# A nanobody against a Halobacillus 2'-5' RNA ligase family protein

The target is a 2'-5' RNA ligase family protein from Halobacillus.

Target sequence: MSRTVGVATLLSGEEKLEVLTYWNMFEIDFNSTGVQSFDSPNFGYQGGTCEDAASLKKDLEQLWAAHPSFEVNVDGFGYFEEPSPVVYLKIEKNERLAALHKDVHQLLEQHCENLFALYAPDQWVPHITLAMGDISPEDIQIFKKEYHNHAPAFTQKVDHLALVEFKKDGRVELL

Starting nanobody, numbered sequentially along the chain: QVQLQESGGGLVQPGGSLRLSCAASGTIRPYNGLGWYRQAPGKERELVASILGDGSTDYAESVEGRFTISRDNVKNTLYLQMNSLKPEDTAMYYCRDFLTRSWGQGTQVTVSS

Predicted starting complex, target first:
């Protein structure tokens, strides 16, 4: 049974609350709720179409057991324009994060087809999404002007991997 | 820029109640995530309760069912209603605005038999 899945780290604690505050601000000020298709703030490593998600989940748990926990720096806003507008928080790609991402990518190549092209090792920009799906380039310019004095920064712990499913109705569910 | 000031702390017997207030100068908008923290002697500061723009609330396990976070956007005030107080609730209590990362000065709560 073919499923579209993704691998992510979920935020917790104060860092999660800060990101949720931005999610709520985008809903109120920009009528943008596309990011809320996810249950909670996160950053993703890769995804694709998978026939056996249970087997993938088991191998993902073994992969994580081989990686010690580490931290990454999150610093400032970033913006994607293509293929569609996104506002995000930048994650600094350190050696540990790059190594984990490469291992996750390789595992998904073994289990999945149609991997997300922008998450391939040579394309990947690690990030925490604040708005997507229903925000315009014009809205992004307004956000930039209003928030030019904001410089969110924190240290984010990477202490797990989660497997999610992208449902056809647009919801993203934890598996 | 937001300045936060807590009040309502004091000395209370076990089983008693207190209501903390956090007044804001400047703009607190409905979508700001707000929280109450506490720091007991010799311990790290911990999140006690939070309230988000959508009205959702969350509580530390140690206070769930006893404490209630709320806010009044007209008065720009965050509240913490503390019921069934215990000696282990003794701490300095702080409010925080997660968007601006502002802290208040703190208000002391002492629960003593």
């Amino acid at each position: 049974m073919s499923r579209t899945v993704g691998v992510a780290t979920l935020l917790s604690g104060e860092e999660k609350l800060e990101v949720l505050t931005y999610w709520n601000m985008f809903e109120i000020d920009f009528n943008s709720t596309g990011v809320q298709s996810f249950d909670s703030p996160n950053f993703g490593y890769q995804g694709g179409t998978c026939e056996d998600a249970a087997s993938l989940k088991k191998d993902l748990e073994q992969l994580w057991a081989a990686h010690p926990s580490f931290e990454v720096n999150v610093d400032g806003f970033g913006y994607f324009e293509e293929p569609s507008p996104v506002v995000y928080l930048k994650i600094e790609k350190n050696e540990r994060l790059a190594a984990l991402h490469k291992d996750v990518h390789q595992l998904l190549e073994q289990h999945c087809e149609n991997l997300f092209a922008l998450y391939a090792p040579d394309q990947w920009v690690p990030h925490i999404t604040l708005a997507m799906g229903d925000i315009s380039p014009e809205d992004i310019q307004i956000f930039k002007k209003e928030y030019h004095n904001h410089a969110p920064a924190f240290t984010q712990k990477v202490d797990h991997l989660a497997l999610v499913e992208f449902k056809k109705d647009g919801r993203v569910e934890l598996l | 820029q937001v300045q936060l000031q807590e009040s309502g702390g004091g000395l209370v017997q076990p089983g008693g109640s207190l209501r903390l207030s956090c007044a804001a100068s400047g703009t607190i908008r409905p979508y700001n995530g707000l929280g109450w923290y506490r720091q007991a002697p010799g311990k790290e500061r911990e999140l006690v309760a939070s309230i988000l723009g959508d009205g959702s609330t969350d509580y530390a396990e140690s206070v769930e069912g006893r404490f209630t976070i709320s806010r009044d956007n007209v008065k720009n005030t965050l509240y913490l209603q503390m019921n069934s107080l215990k000696p282990e609730d003794t701490a300095m209590y702080y409010c925080r605005d997660f968007l601006t990362r502002s802290w208040g000065q703190g208000t002391q709560v002492t629960v003593s038999s």

All structures and binding effects described here come from computation, and none has been measured.

## The binder's CDR loops

The first mutant, Y31P+D54F+F98E, changes each CDR, and computed binding goes down from that of the starting design, our initial baseline. Neither molecule settles into a reliable pose, so there are no contacts to explain the difference. The baseline stays.

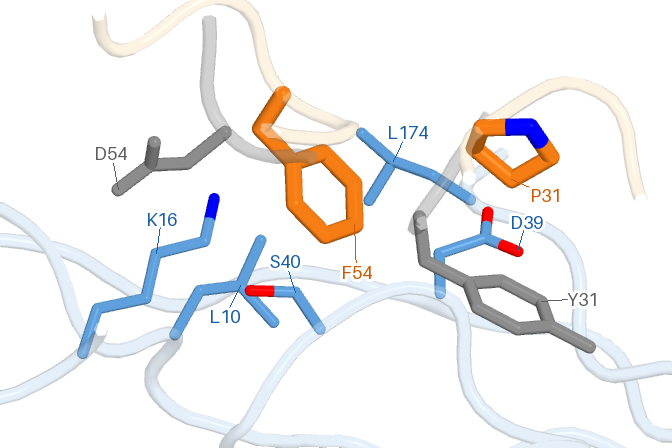
Y31P and D54F near target K16, D39 and S40, with the old binder laid onto the new pose; old side chains are gray, new ones orange and target residues blue. Only one of the repeated predictions is pictured each time, with dashes for its possible hydrogen bonds; the text goes by what most predictions agree on, which may be fewer bonds.

With I28F+L99I, computed binding goes up, and the pair becomes the baseline. A defined pose appears, in which I99 of CDR3 rests against target T21 and Y22, while F28 of CDR1 makes no persistent contact. Isoleucine branches closer to the backbone than leucine and may fit this helical surface better, but F28 could be helping indirectly.

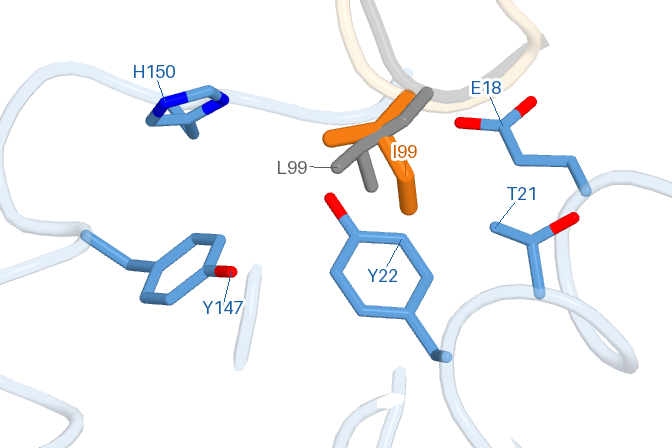
L99I beside target E18, T21, Y22, Y147 and H150.

G33L+S50M sends computed binding sharply down and is dropped. In the baseline, G33 of CDR1 grazes target T21 and S50 of CDR2 lies against target L17. The mutant has no dependable pose, perhaps because the bigger side chains hold the nanobody off the helix.

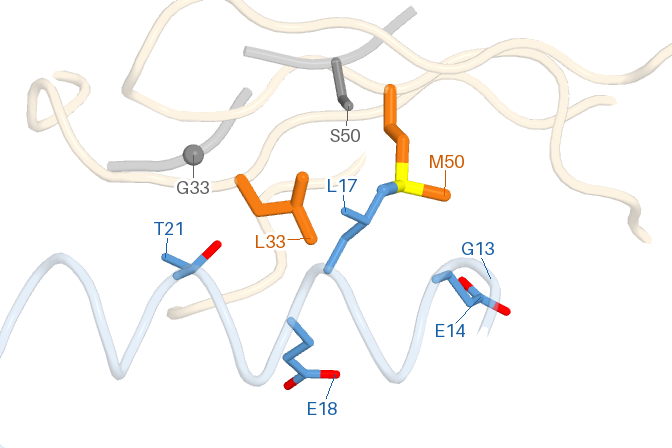
G33L and S50M with target E14, L17, E18 and T21.

## CDR3 and the target's glutamates

Computed binding goes up for Y31E+F98I+R101Q, which takes over as baseline. In CDR3, F98 touched only target L17, whereas I98 also reaches E18 and T21. Binder L47, L52 and D54 gain contacts with target E14, T21 and N24, respectively, suggesting that the whole face seats more closely.

There are apparent costs. Q101 trades the arginine's salt bridge to target E18 for hydrogen bonding to the backbone of H150 and A151, and binder R96 loses its bridge to E14. Like the tyrosine before it, E31 leans on target I28, but it puts a negative charge near target D29. The gain belongs to the set, and need not reflect every member.

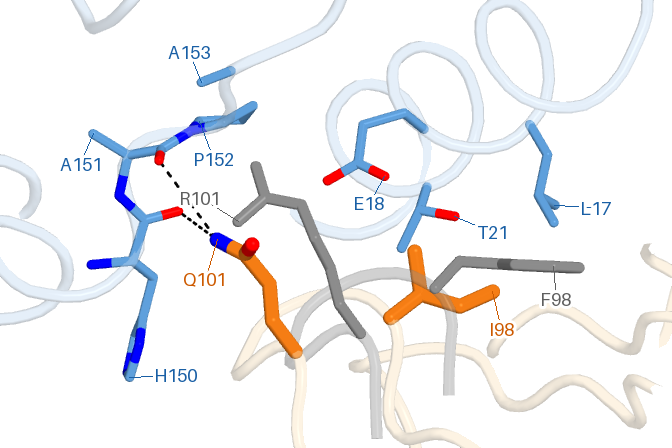
R101Q and F98I among target L17, E18, T21, H150 and A151.

E31F+Q101R revisits two of those positions, and computed binding goes up, so both are carried forward. F31 has no stable target contact, but the like-charge pairing with target D29 is gone. R101 recovers its salt bridge to target E18, which binder R96 had meanwhile taken up and now releases, and it lies against P152. Framework Y37 also meets target E14. Both mutations plausibly suit an acidic surface, though their shares cannot be separated.

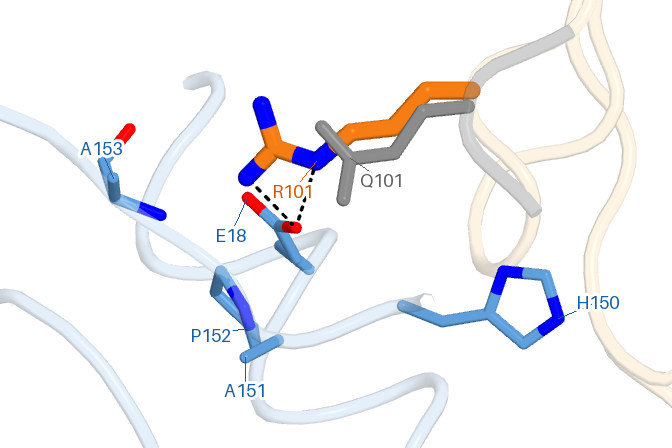
Q101R near target E18, H150 and P152.

For R96Y+T100I, computed binding goes a long way down, and the baseline holds. These CDR3 residues had looked modest, with R96 brushing target E14 and T100 resting on H150, yet the pose becomes uncertain without them. Losing a positive charge near the glutamates may matter, as may the larger, nonpolar side chain at 100.

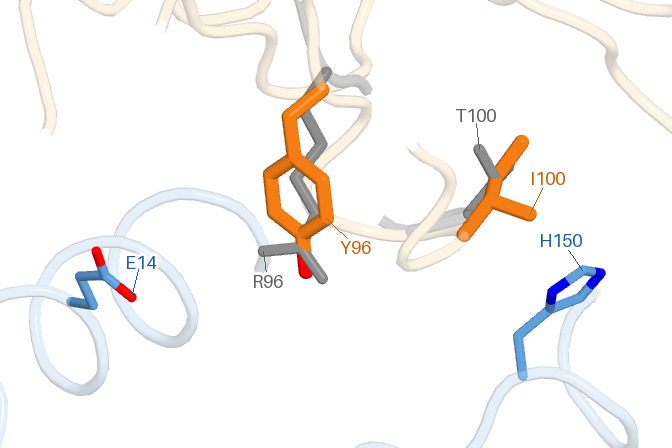
R96Y and T100I with target E14 and H150.

## CDR1 and CDR2 along the target helix

F28S+G33A+S50R brings computed binding steeply down and is discarded. It removes a ring that skimmed target Y147, adds a methyl group near T21, and replaces the serine against L17 with a long, charged side chain. No reliable pose remains, and any of these mutations could be responsible.

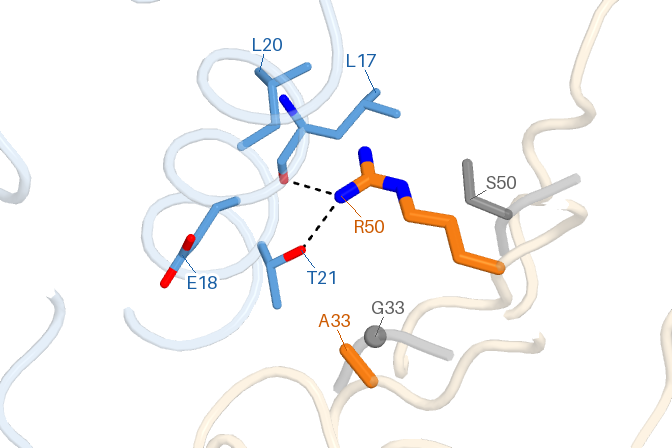
S50R and G33A facing target L17, E18, L20 and T21.

On its own, G33H makes computed binding go far down, so glycine stays. The light touch on target T21 gives way to an undefined pose, and here the effect belongs to a single position. I read this as either too little room for a side chain or a backbone shape that needs glycine. Both would fit the earlier leucine and alanine mutants.

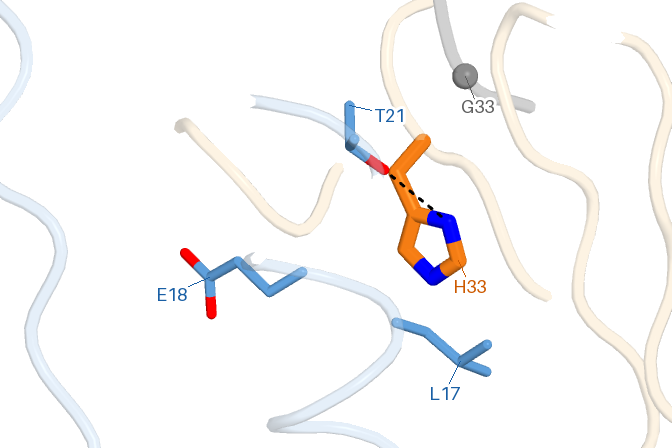
G33H next to target L17, E18 and T21.

Computed binding also goes down heavily with N32S+L52R+R101W, leaving the baseline unchanged. N32 had lain on target M25, L52 had covered L20, T21 and N24, and R101 had paired with E18. The mutant cannot be placed with confidence. Putting a charge on a partly hydrophobic patch while removing one from a salt bridge is a plausible cause.

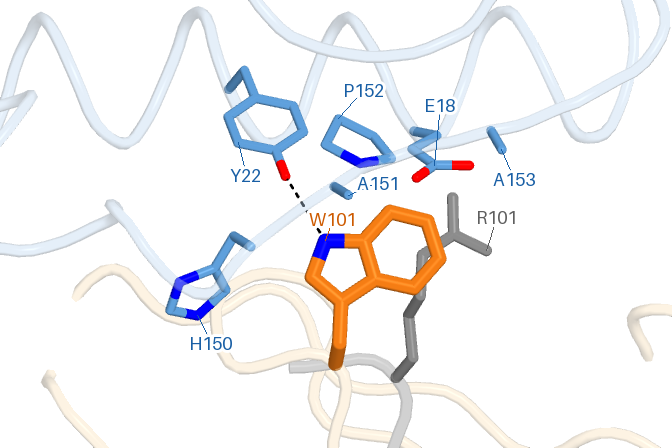
R101W with target E18, Y22, H150 and P152.

L52V+G53Y+I98A is set aside too, as computed binding goes down by a wide margin. Valine and alanine shorten side chains that covered the target helix from L17 to N24, while tyrosine adds bulk where the G53 backbone hydrogen-bonded to target N24. Lost packing and crowding could each account for the lack of a settled pose.

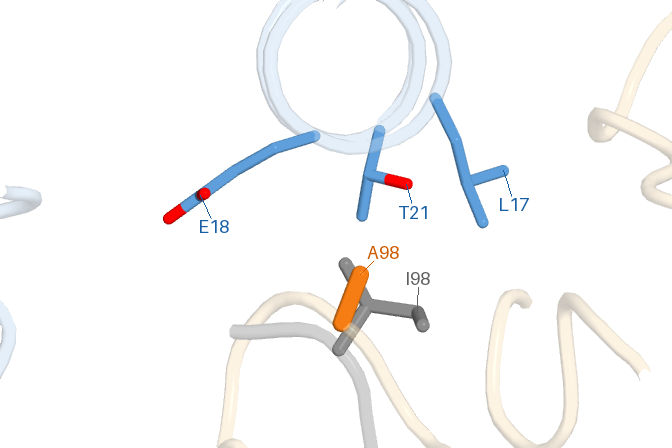
I98A opposite target L17, E18 and T21.

With the single mutation N32I, computed binding goes up, giving a new baseline. The asparagine in CDR1 contacted target M25; isoleucine keeps that contact and adds T21. A methionine and the methyl group of a threonine make a fairly greasy surface, which probably suits a branched hydrocarbon better than a polar amide.

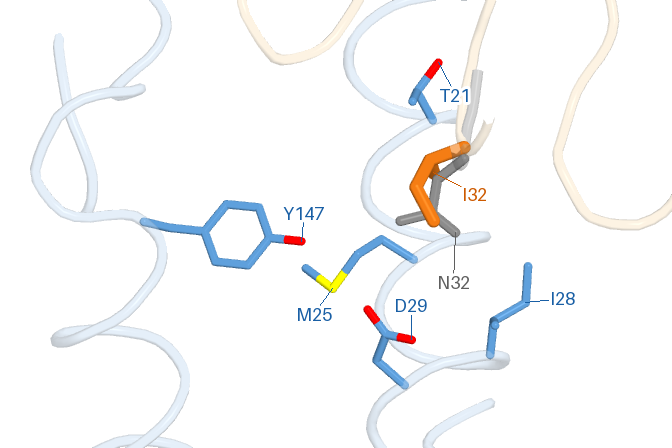
N32I near target T21 and M25, with I28, D29 and Y147 also drawn.

G33A+T100Q takes computed binding far down and is not kept. Both residues grow, one beside target T21 and the other against H150, and the pose is no longer trustworthy. This fits the pattern at 33, although it leaves the glutamine's own effect unknown.

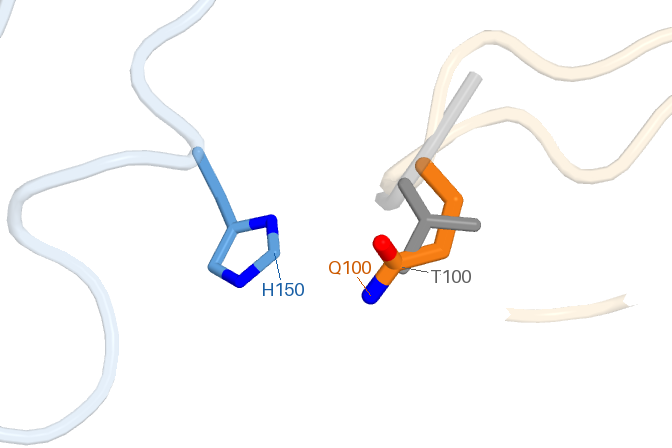
T100Q beside target H150.

## Polar contacts and the packing beside them

A large drop in computed binding follows R29N+S50L, so the baseline stands. Binder R29 in CDR1 had formed a salt bridge with target D29, which neutral asparagine cannot reproduce. Leucine at 50 might seem a natural partner for target L17, but the pose is lost, as with methionine and arginine there. Space may be tight, though S50 is never mutated alone.

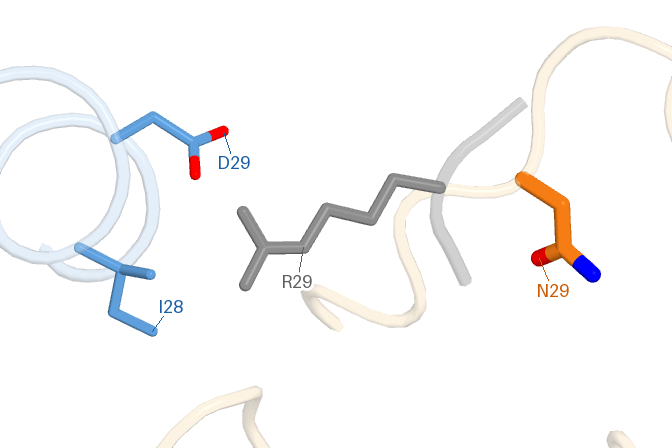
Binder mutation R29N near target I28 and D29.

With G53N+R96G+R101H, computed binding goes markedly down and the mutant is rejected. This time a pose survives. N53 touches target I28 in place of the glycine's backbone hydrogen bond to N24. G96 forfeits the salt bridge that R96 makes to target E14 in the current baseline. H101 offers E18 only a hydrogen bond, where arginine formed a salt bridge and also reached the A153 backbone.

Binder T100 gains a backbone hydrogen bond to target H150, but binder F28 leaves Y147 and H150, and Y37 stops packing on E14. Losing the charge pairs probably contributes to this loosening.

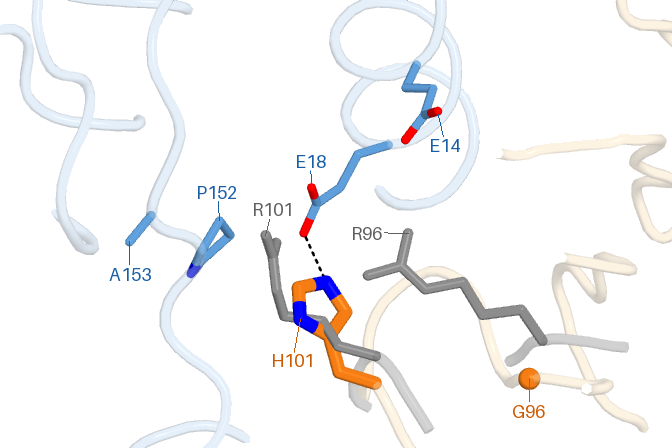
R101H and R96G with target E14, E18, P152 and A153.

D54L+I99N likewise drives computed binding far down and goes no further. L54 in CDR2 keeps the backbone hydrogen bond to target N24 and extends its packing to E27 and I28, but loses the aspartate's side-chain hydrogen bond. I99 had nestled among target T21, Y22, M25, Y147 and H150; N99 retains only T21, now with a hydrogen bond. The pose shifts, with binder F28 leaving Y147 and H150 and I32 leaving T21. I suspect that the polar amide fills this largely hydrophobic site poorly, though D54L may share the blame.

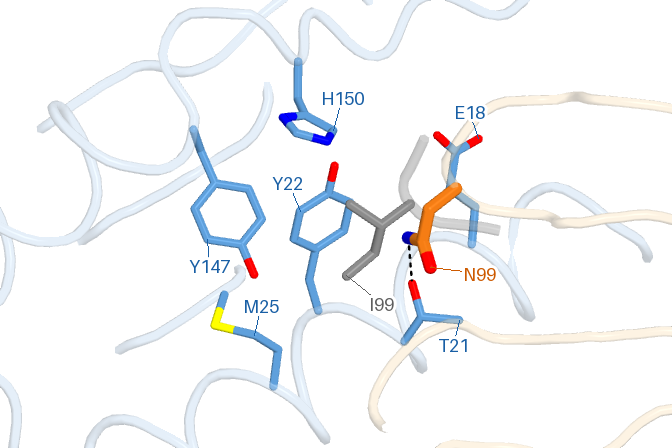
I99N among target T21, Y22, M25, Y147 and H150.

Under L52I+R96N, computed binding goes down and the baseline is retained. I52 holds target L20 but lets go of T21, and neighboring G53 and D54 lose their hydrogen bonds to target N24. N96, meanwhile, cannot replace the salt bridge to E14. Moving the branch point at 52 may unsettle CDR2, but the lost charge could matter as much.

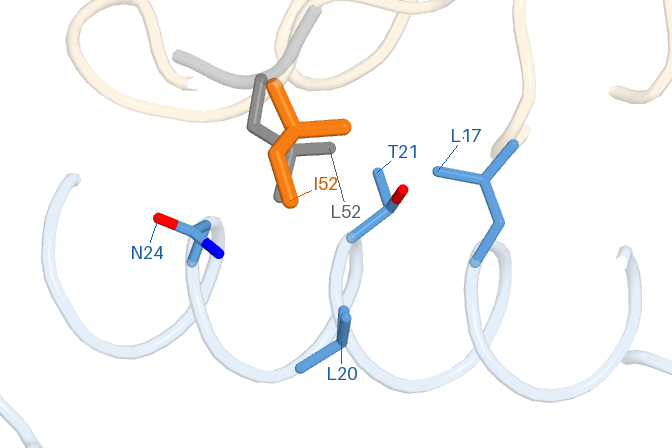
L52I with target L17, L20, T21 and N24.

## The whole interface

The best design is the baseline reached with N32I. It differs from the start by I28F+Y31F+N32I+F98I+L99I, and has far better computed binding and a confidently predicted interface.

Final sequence: QVQLQESGGGLVQPGGSLRLSCAASGTFRPFIGLGWYRQAPGKERELVASILGDGSTDYAESVEGRFTISRDNVKNTLYLQMNSLKPEDTAMYYCRDIITRSWGQGTQVTVSS

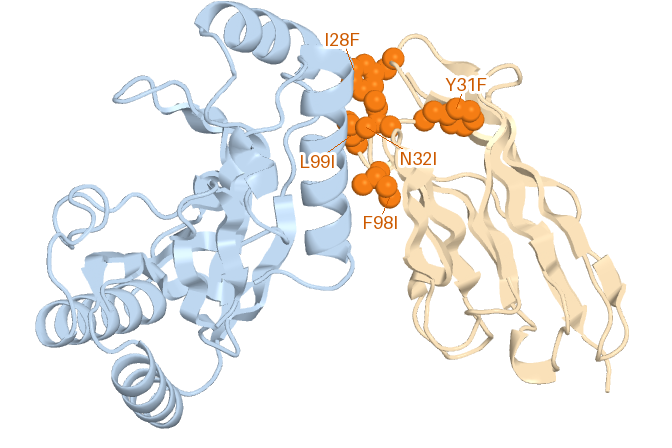
The final complex, with the target pale blue, the binder pale orange and side chains that differ from the start as orange spheres.

The predictions favor aliphatic side chains along the target helix: binder I98 over L17, E18 and T21, L52 over L20 and T21, I32 over T21 and M25, and I99 between the helix and Y147 and H150. Binder F28 and T100 add packing at that last patch, and framework L47 adds to the cover on target L17. Among the gains, only N32I is shown in isolation.

Around this core, the models favor arginines facing the target's acids, with binder R96 on E14, R101 on E18 and R29 on D29. Binder G53 and D54 supply hydrogen bonds to target N24, and Y37 supplies one to E14.

They argue against replacing binder G33 and, less directly, against enlarging S50 or T100, shrinking I98, making 99 polar or placing an acid near target D29. What this target appears to want is a close-fitting hydrophobic face, with small residues at 33 and 50 and positive charges around the edge.